# Reading mutations in a nanobody against a sigma-70 region 2 protein

The starting design is a nanobody with no reliably predicted position on its target, an RNA polymerase sigma-70 region 2 domain-containing protein from Dyadobacter. All structures and binding outcomes here come from computational prediction, not from measurement.

Target sequence: MHGTVVVITLGHSHSYMRDEFHFTQQQLELGLKANQRAAFEYFYDLHSPALYGIICKIVPDREKASEILQEAFIEFWQKIRLYDAKSGTIFRWALHIARRIAMERAKDKLPVT

Starting nanobody: DVQLVESGGGLVQPGGSLRLSCAYSGSTLFIKTIDWYRQAPGKERELVAGINVGDADYADSTNYADSVKGRFTISRDSAKNTVYLQMNSLKPEDTAVYYCNARWVFRDIRANYWGQGTQVTVSS

In silico complex, binder last:
Amino acid sequence: MHGTVVVITLGHSHSYMRDEFHFTQQQLELGLKANQRAAFEYFYDLHSPALYGIICKIVPDREKASEILQEAFIEFWQKIRLYDAKSGTIFRWALHIARRIAMERAKDKLPVT
Amino acid sequence: DVQLVESGGGLVQPGGSLRLSCAYSGSTLFIKTIDWYRQAPGKERELVAGINVGDADYADSTNYADSVKGRFTISRDSAKNTVYLQMNSLKPEDTAVYYCNARWVFRDIRANYWGQGTQVTVSS
Repeated sequence: MHGTVVVITLGHSHSYMRDEFHFTQQQLELGLKANQRAAFEYFYDLHSPALYGIICKIVPDREKASEILQEAFIEFWQKIRLYDAKSGTIFRWALHIARRIAMERAKDKLPVT
Repeated sequence: DVQLVESGGGLVQPGGSLRLSCAYSGSTLFIKTIDWYRQAPGKERELVAGINVGDADYADSTNYADSVKGRFTISRDSAKNTVYLQMNSLKPEDTAVYYCNARWVFRDIRANYWGQGTQVTVSS
């Protein structure tokens, strides 16, 4: 029920803050791997709405979906040094993590593929 | 990820002293506090002492459980990413496994990381 539902405050309400901290895809990757706070703020604001929406398709309960998004971001933080651009974009990498967590949290009986 | 390694536990006589260390490493940017907890056999894990490591304005502020005030001191060496628990005037009641905990906070997202624990035994 906390600020991850802020996801619905997309785009323009954030523009003046994000416009000051623009990252290219490569700059974002480097900043995240270097533990730069600004990179994580930018990544969260840029991608959390889409990740939340995808999680909701798996776990429709908004409170649980918000918890899963939070768990996913903790794992992004923990594993960003394992990300390899040869395997796709950082968003695609984050999506795989978020989907896996959502499937695990939806039910223990669901098959993991 | 955040990794925590406790050390410094051991066997000591009542009235003695020990110093525990908690080395924290990995992705430490968002670590707000380092806390010591303890768990005696058959008891719930309880907070012993904590120190703020993340906020410039509140850096090194500390808190203590009533049972250890005046006997235990928590401190840190930020250059080494290590938090210490100096335990003086130890009593048999202080016998427990001592755990280090790091509280990670980013926006409204929270996580806790735990070390493996170190045994402290106070016995004649």

Numbering runs sequentially along each chain, not by an antibody scheme. Each trial mutates the template, meaning the best nanobody so far, and is compared with it. CDR1 and CDR3 are the nanobody's first and third binding loops.

## Trial 1: p.Tyr113Pro

Problem: What happens when proline replaces Tyr113 at the end of CDR3?

Solution: The mutation is expected to reduce affinity. Proline removes an aromatic ring and restricts the backbone. Either could matter, but neither design docks clearly enough to tell.

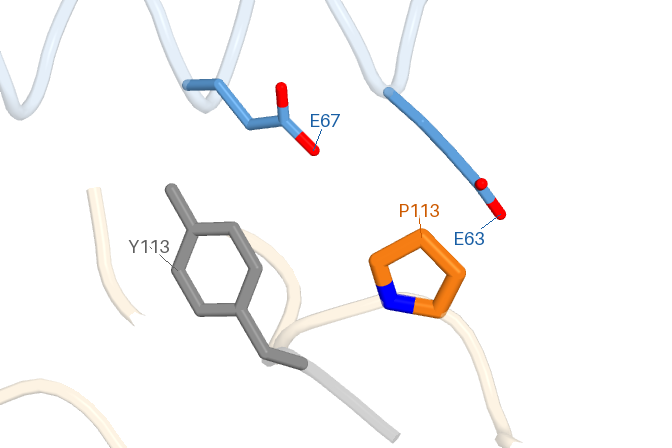
The p.Tyr113Pro site, with the old binder laid onto the new pose, shows the old side chain in gray, the new in orange and target Glu63 and Glu67 in blue. Only one of the repeated predictions is pictured each time, with dashes for its possible hydrogen bonds; the description keeps to bonds found in a majority of the models.

## Trial 2: p.Phe106Tyr, p.Ile109Leu, p.Tyr113Phe

Problem: How does CDR3 respond to gaining a hydroxyl at 106, shifting a branch at 109 and shedding a hydroxyl at 113?

Solution: Reduced affinity is expected, although each exchange is conservative. With no dependable pose, contacts cannot explain why.

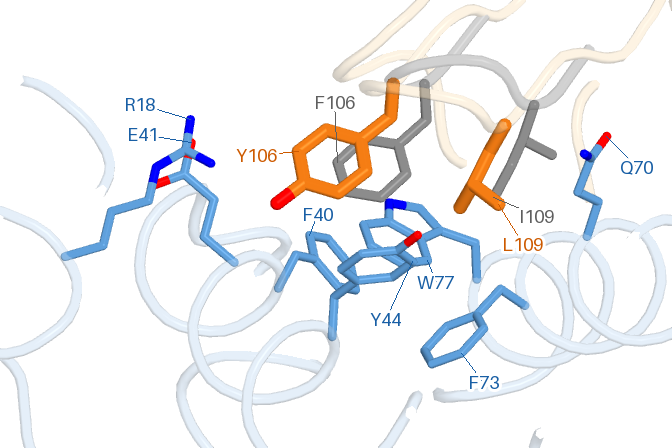
The mutations p.Phe106Tyr and p.Ile109Leu appear with target Phe40, Tyr44, Phe73 and Trp77.

## Trial 3: p.Arg107Ser, p.Ile109Arg, p.Ala111Val

Problem: What if a CDR3 arginine moves from 107 to 109, leaving serine behind, while Ala111 grows to valine?

Solution: Together these are expected to reduce affinity. Net charge is preserved, so charge placement or side-chain shape may matter, though the interface remains unresolved.

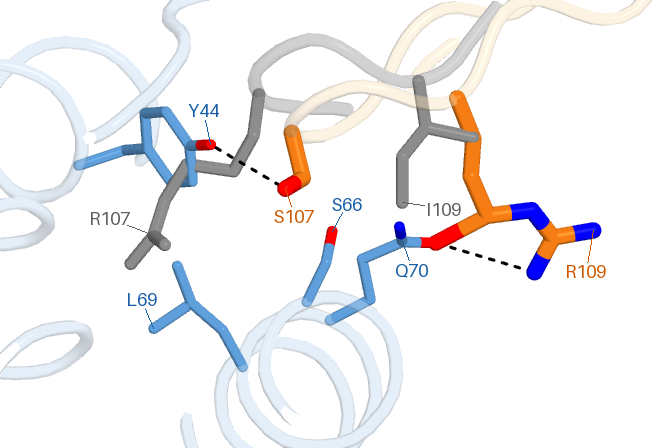
With the old binder overlaid on the new pose, p.Arg107Ser and p.Ile109Arg appear beside target Tyr44 and Gln70.

## Trial 4: p.Leu29Ser, p.Asp108Ser, p.Ala111Gly

Problem: What comes of smaller residues at CDR1 position 29 and CDR3 positions 108 and 111?

Solution: The expected result is reduced affinity. Serine and glycine might loosen the loops, but there are no trustworthy contacts to check that against.

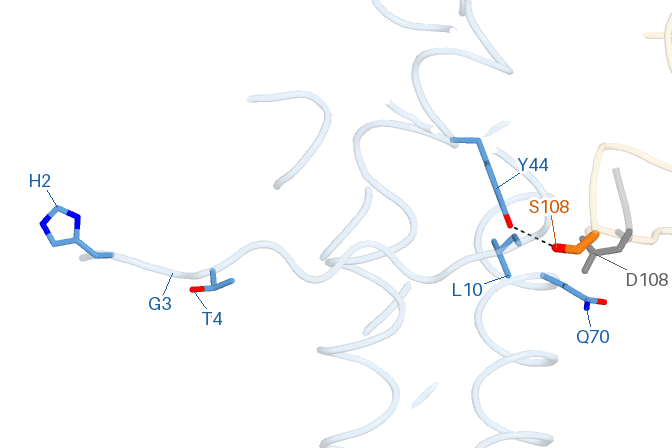
The p.Asp108Ser site is drawn with target Thr4, Tyr44 and Gln70.

## Trial 5: p.Phe30Tyr, p.Ile109Leu

Problem: Suppose Phe30 in CDR1 gains a hydroxyl and Ile109 in CDR3 becomes its isomer. Which way does the prediction move?

Solution: It moves toward reduced affinity. Leu109 also features in trial 2, but it is accompanied both times, and the uncertain docking cannot assign blame.

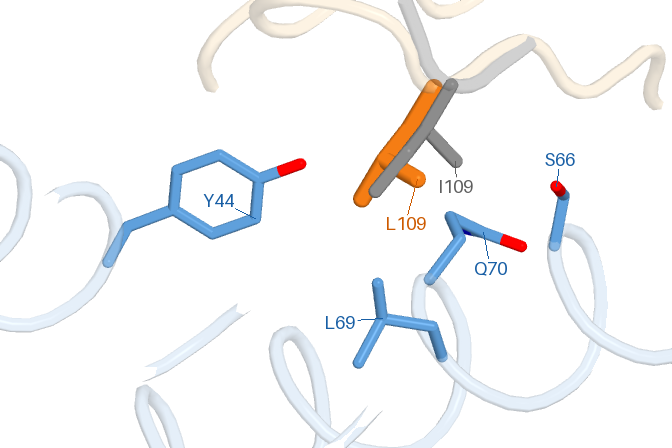
Target Tyr44, Leu69 and Gln70 accompany p.Ile109Leu, with the old binder laid onto the new pose.

## Trial 6: p.Leu29Gln, p.Asp108Tyr, p.Arg110Tyr

Problem: What if CDR1 takes a polar glutamine while two charged CDR3 residues become tyrosines?

Solution: This combination is expected to reduce affinity. Tyrosine is common in antibody interfaces, yet no clear binding mode emerges here.

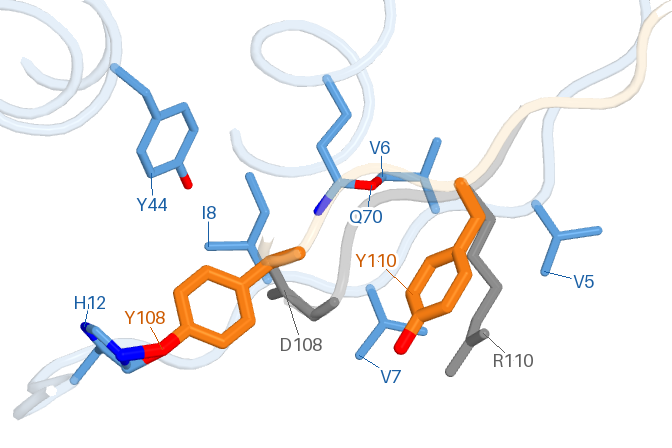
An overlay of the old binder on the new pose shows p.Asp108Tyr and p.Arg110Tyr with target Ile8, His12 and Tyr44.

## Trial 7: p.Ser27Asn, p.Arg107Ile

Problem: How does an amide at CDR1 position 27 fare alongside a hydrophobic replacement for Arg107 in CDR3?

Solution: A reduction in affinity is expected. The nanobody's placement is still doubtful, and the two effects cannot be separated.

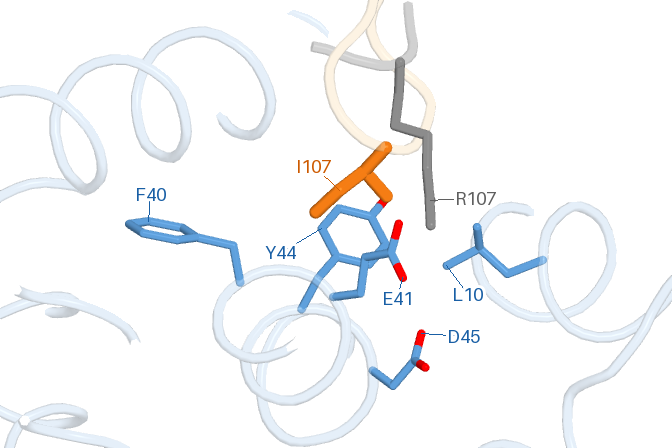
The p.Arg107Ile site appears with target Glu41, Tyr44 and Asp45.

## Trial 8: p.Asp108Ile

Problem: What does exchanging acidic Asp108 in CDR3 for isoleucine do by itself?

Solution: It is expected to reduce affinity. This position may prefer a polar residue or dislike branching near the backbone, an inference from chemistry alone.

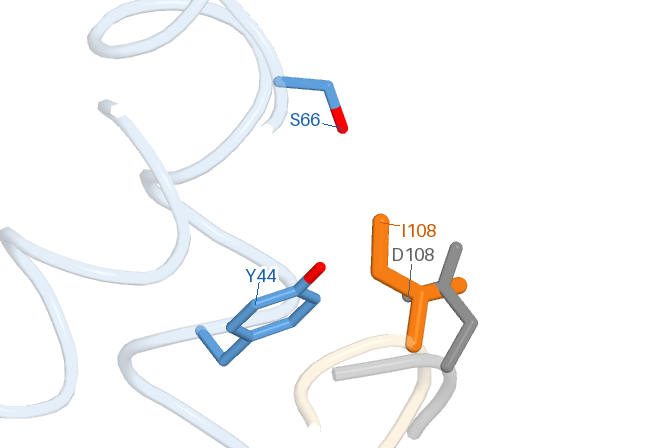
Target Tyr44 and Ser66 are drawn with p.Asp108Ile, the old binder overlaid on the new pose.

## Trial 9: p.Arg110Asn

Problem: What follows when the long, positive Arg110 in CDR3 becomes a short, neutral asparagine?

Solution: Expected affinity is essentially unchanged, and the pose stays uncertain. The arginine seems to matter little in this setting. The starting design remains the template.

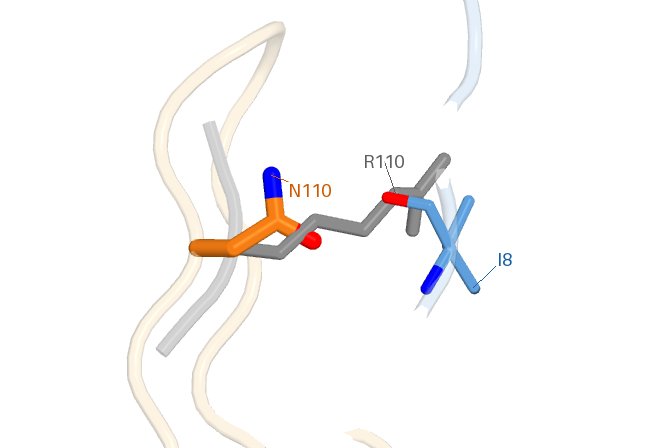
The p.Arg110Asn site appears with target Ile8, the old binder laid onto the new pose.

## Trial 10: p.Ser27Glu, p.Ile109Arg

Problem: What about adding a negative charge to CDR1 and a positive one to CDR3?

Solution: The pair is expected to reduce affinity. As in trial 3, arginine displaces a hydrophobic residue at 109, but no reliable contacts tie the result to that change.

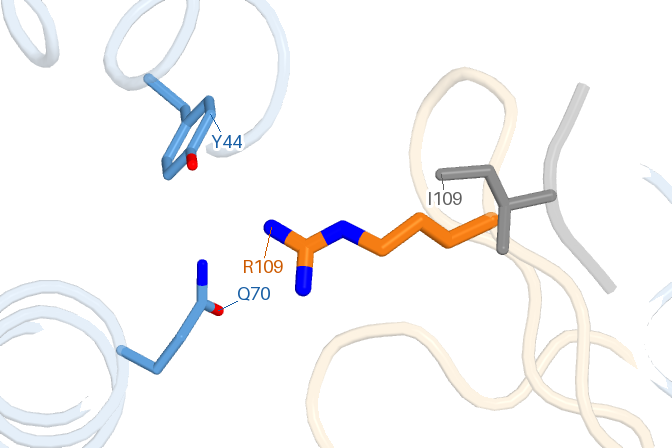
Target Tyr44 and Gln70 accompany p.Ile109Arg, with the old binder superposed on the new pose.

## Trial 11: p.Ser27Asn, p.Leu29Val

Problem: What happens when CDR1 combines asparagine at 27 with a shorter, beta-branched valine at 29?

Solution: These mutations are expected to enhance affinity, and both enter the template. A well-defined pose now appears on a largely helical target surface. The nanobody's Asn27 hydrogen-bonds to target Asn35 and to the backbone of target Trp77, and also rests against that tryptophan. Val29 lies against target Asn35 and forms a backbone hydrogen bond with target Arg37.

An amide can both donate and accept hydrogen bonds, and compact valine may help seat the loop. Asn27 also occurs in the unfavorable trial 7, so its companions matter, and neither mutation earns sole credit.

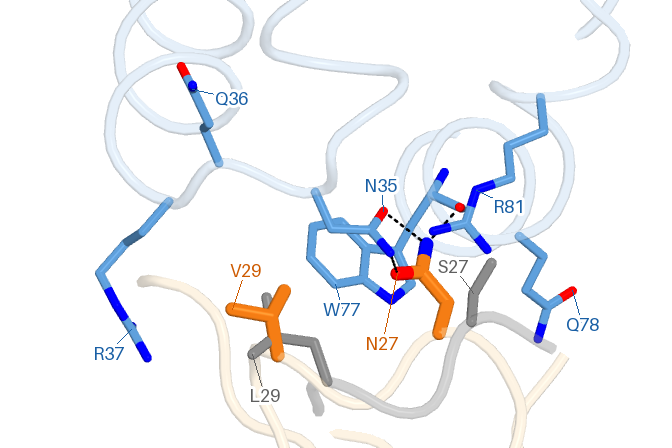
The mutations p.Ser27Asn and p.Leu29Val are shown with target Asn35, Arg37 and Trp77.

## Trial 12: p.Val29Ser, p.Arg107Asn, p.Ile109Thr

Problem: How do neutral, polar side chains serve at CDR1 position 29 and CDR3 positions 107 and 109?

Solution: They are expected to reduce affinity sharply. In the template, Val29 meets target Asn35, Arg107 forms a salt bridge with target Asp45, and Ile109 nestles against target Gln70, Phe73 and Ile74. The variant has no settled pose. Asparagine cannot supply the charge, while serine and threonine offer less nonpolar surface, so several losses may combine.

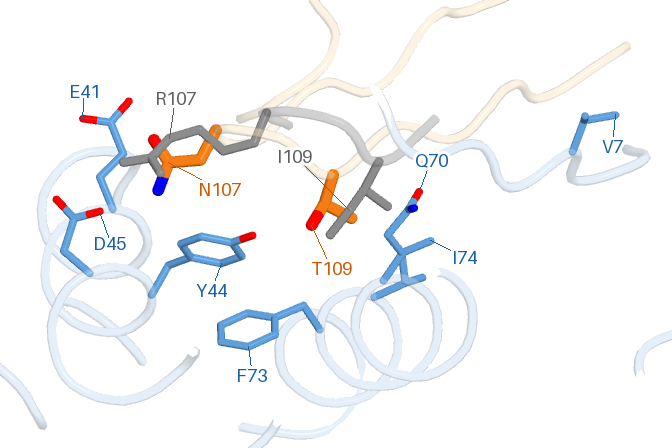
The mutations p.Arg107Asn and p.Ile109Thr appear with target Asp45, Gln70, Phe73 and Ile74.

## Trial 13: p.Trp104Phe

Problem: What is the effect of a smaller aromatic side chain at CDR3 position 104?

Solution: Enhanced affinity is expected, and Phe104 joins the template. Trp104 touches target Ile74 and Trp77, whereas phenylalanine keeps only Trp77. Elsewhere, Asn27 gains a hydrogen bond to target Trp77 and Val29 gains packing against target Arg37, while the nanobody's Asp1 leaves target Gln78. The benefit may be indirect, with the smaller ring letting CDR1 settle more closely.

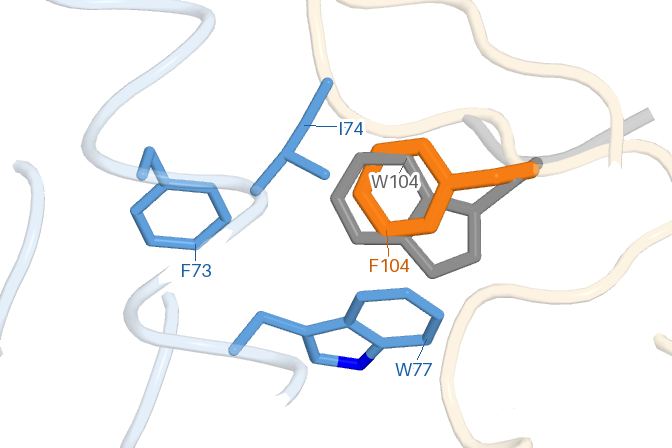
The p.Trp104Phe site is drawn with target Phe73, Ile74 and Trp77.

## Trial 14: p.Val29Ala, p.Asp108Tyr

Problem: What if Val29 in CDR1 shrinks to alanine while Asp108 in CDR3 grows to tyrosine?

Solution: A large reduction in affinity is expected. The template's Val29 fits against target Asn35, Arg37, Phe40 and Trp77, while Asp108 only grazes target Thr4 and Gln70. After mutation, the nanobody can no longer be placed reliably. Alanine probably gives up useful packing, but tyrosine may contribute too, since replacing Asp108 alone is unfavorable in trial 8.

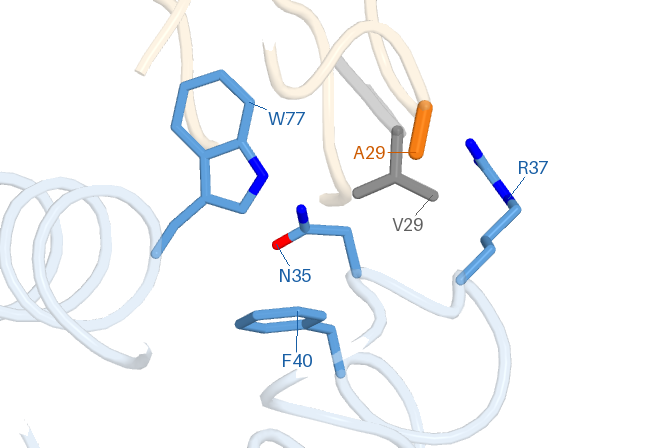
Target Asn35, Arg37, Phe40 and Trp77 are shown around p.Val29Ala.

## Trial 15: p.Phe104Lys

Problem: How does a flexible, charged lysine compare with phenylalanine at CDR3 position 104?

Solution: Lysine is expected to reduce affinity. Like phenylalanine, it leans on target Trp77, but the pose shifts. The nanobody's Phe106 and Ile109 now reach Trp77, and Asp1 regains target Gln78. Meanwhile Val2 and Asn27 lose their packing against Trp77, and Asn27 loses a hydrogen bond to it. Of the three residues tried at 104, the medium-sized aromatic seems to position its neighbors best.

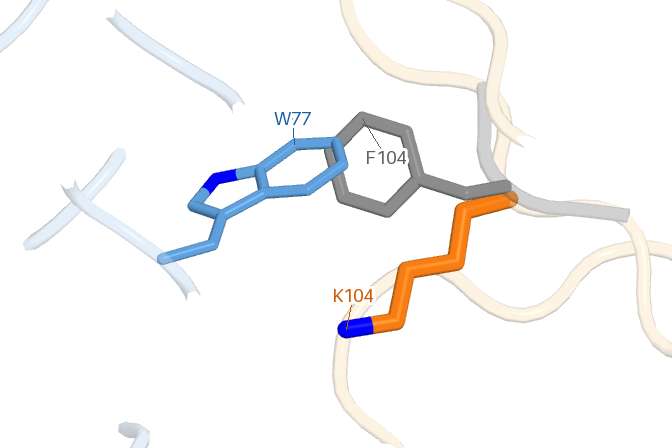
The p.Phe104Lys site appears with target Trp77, the old binder laid onto the new pose.

## Trial 16: p.Phe30Trp, p.Phe106Asp

Problem: What results when one phenylalanine becomes tryptophan in CDR1 and another becomes aspartate in CDR3?

Solution: The pair is expected to reduce affinity greatly. In the template, Phe30 sits against target Arg37, Phe40, Phe73 and Trp77, and Phe106 against target Glu41, Tyr44 and Phe73. The variant lacks a credible pose. Tryptophan may crowd the first site, while aspartate would remove a ring and bring negative charge near Glu41. Either could account for the result.

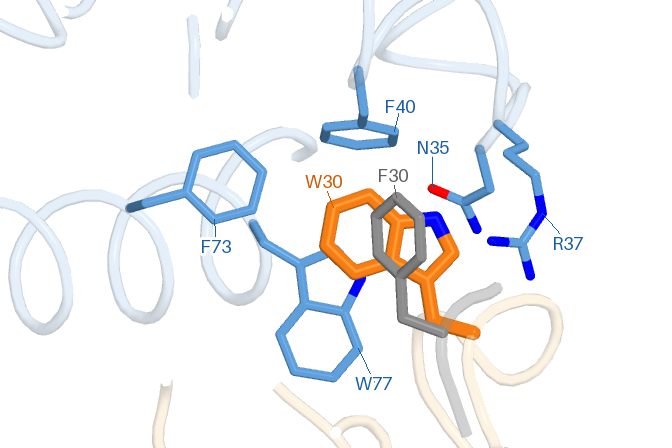
With the variant laid onto the earlier design's pose, p.Phe30Trp appears among target Arg37, Phe40, Phe73 and Trp77.

## Trial 17: p.Phe30Leu, p.Ala111Trp, p.Tyr113Phe

Problem: What if CDR1 takes leucine at 30, while CDR3 takes tryptophan at 111 and phenylalanine at 113?

Solution: This set is expected to enhance affinity greatly, and all three enter the template. Leu30 retains phenylalanine's target partners, Arg37, Phe40, Phe73 and Trp77. Where Ala111 merely brushes target Ile74, Trp111 lies against both Glu71 and Ile74. Phe113 gives up tyrosine's hydrogen bond to target Gln78 but extends its packing from Trp77 to Ile74 and Gln78.

In the framework, Asp1 and Val2 gain contact with target Gln78, including a backbone hydrogen bond from Val2. In CDR1, Asn27 loses packing against target Asn35 and a hydrogen bond to Trp77, and Val29 loses its backbone bond to target Arg37. Broader nonpolar coverage plausibly outweighs those losses, though no single mutation can claim the gain.

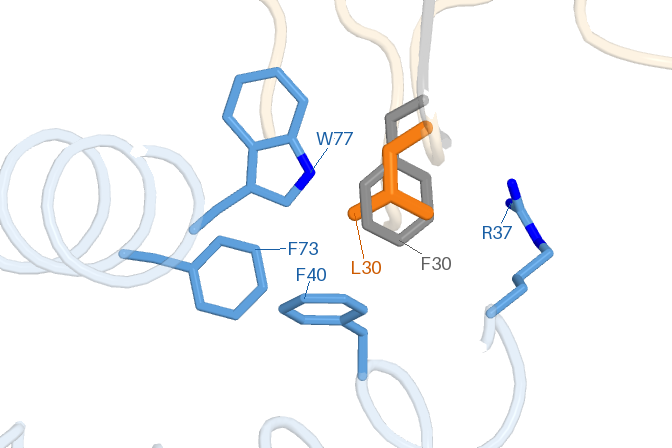
The p.Phe30Leu site is shown with target Arg37, Phe40, Phe73 and Trp77.

## Trial 18: p.Phe106Leu, p.Phe113Lys

Problem: What happens when two CDR3 phenylalanines become leucine at 106 and lysine at 113?

Solution: Sharply reduced affinity is expected, so the template stands. Leu106 keeps target Phe40 and Glu41 but no longer reaches Tyr44 or Phe73. Lys113 just skims target Gln78, where phenylalanine covers Ile74, Trp77 and Gln78. Val2 also loses its hold on Gln78, and Val29 its backbone bond to Trp77.

The nanobody's Leu30 and Val105 gain backbone hydrogen bonds to target Arg37, and Asn27 regains packing against target Asn35. These apparently cannot replace the lost aromatic surface.

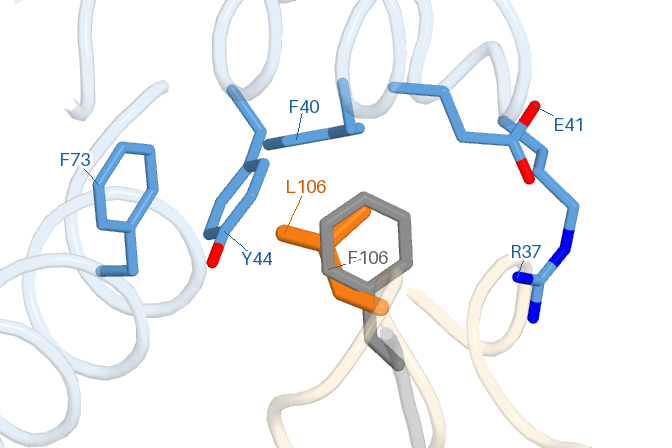
The p.Phe106Leu site appears with target Phe40, Glu41, Tyr44 and Phe73.

## The resulting design

The best design overall comes from trial 17 and carries p.Ser27Asn, p.Leu29Val, p.Phe30Leu, p.Trp104Phe, p.Ala111Trp and p.Tyr113Phe. Its interface is modelled with confidence, and together these mutations are expected to enhance affinity greatly over the start.

Final nanobody: DVQLVESGGGLVQPGGSLRLSCAYSGNTVLIKTIDWYRQAPGKERELVAGINVGDADYADSTNYADSVKGRFTISRDSAKNTVYLQMNSLKPEDTAVYYCNARFVFRDIRWNFWGQGTQVTVSS

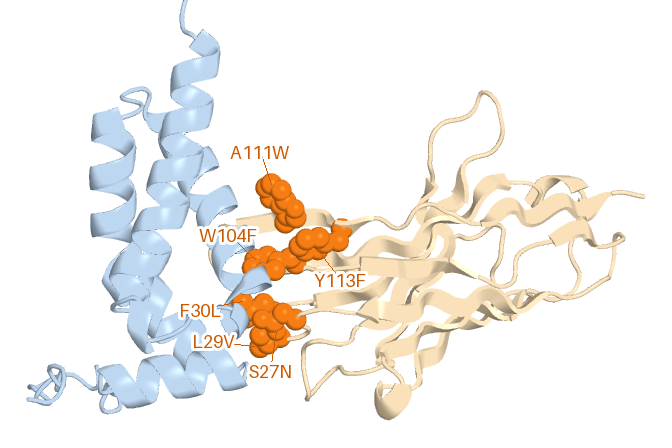
The whole final complex shows the target in pale blue and the binder in pale orange, with side chains that differ from the start as orange spheres.

## What this target wants from a binder

The predictions favor hydrophobic coverage of the target's helical patch of Phe40, Tyr44, Phe73, Ile74 and Trp77. The nanobody supplies aliphatic side chains at 29, 30, 31 and 109, phenylalanines at 104, 106 and 113, and tryptophan at 111. Size needs matching to each site: at 104, phenylalanine is preferred over the larger tryptophan.

Around this patch, the favored design uses polar partners. Its Asn27 hydrogen-bonds to target Asn35 and the Trp77 backbone, Arg107 forms salt bridges with target Glu41 and Asp45, and Asp108 hydrogen-bonds to target Tyr44. Framework residues Asp1 and Val2 rest against target Gln78.

The predictions disfavor lysine at 104 and, in the starting design, isoleucine at 108 and proline at 113. With less certainty, because the mutations come in groups, they also argue against shrinking Val29, removing the charge at 107, making 109 polar, or giving up the aromatic rings at 106 and 113.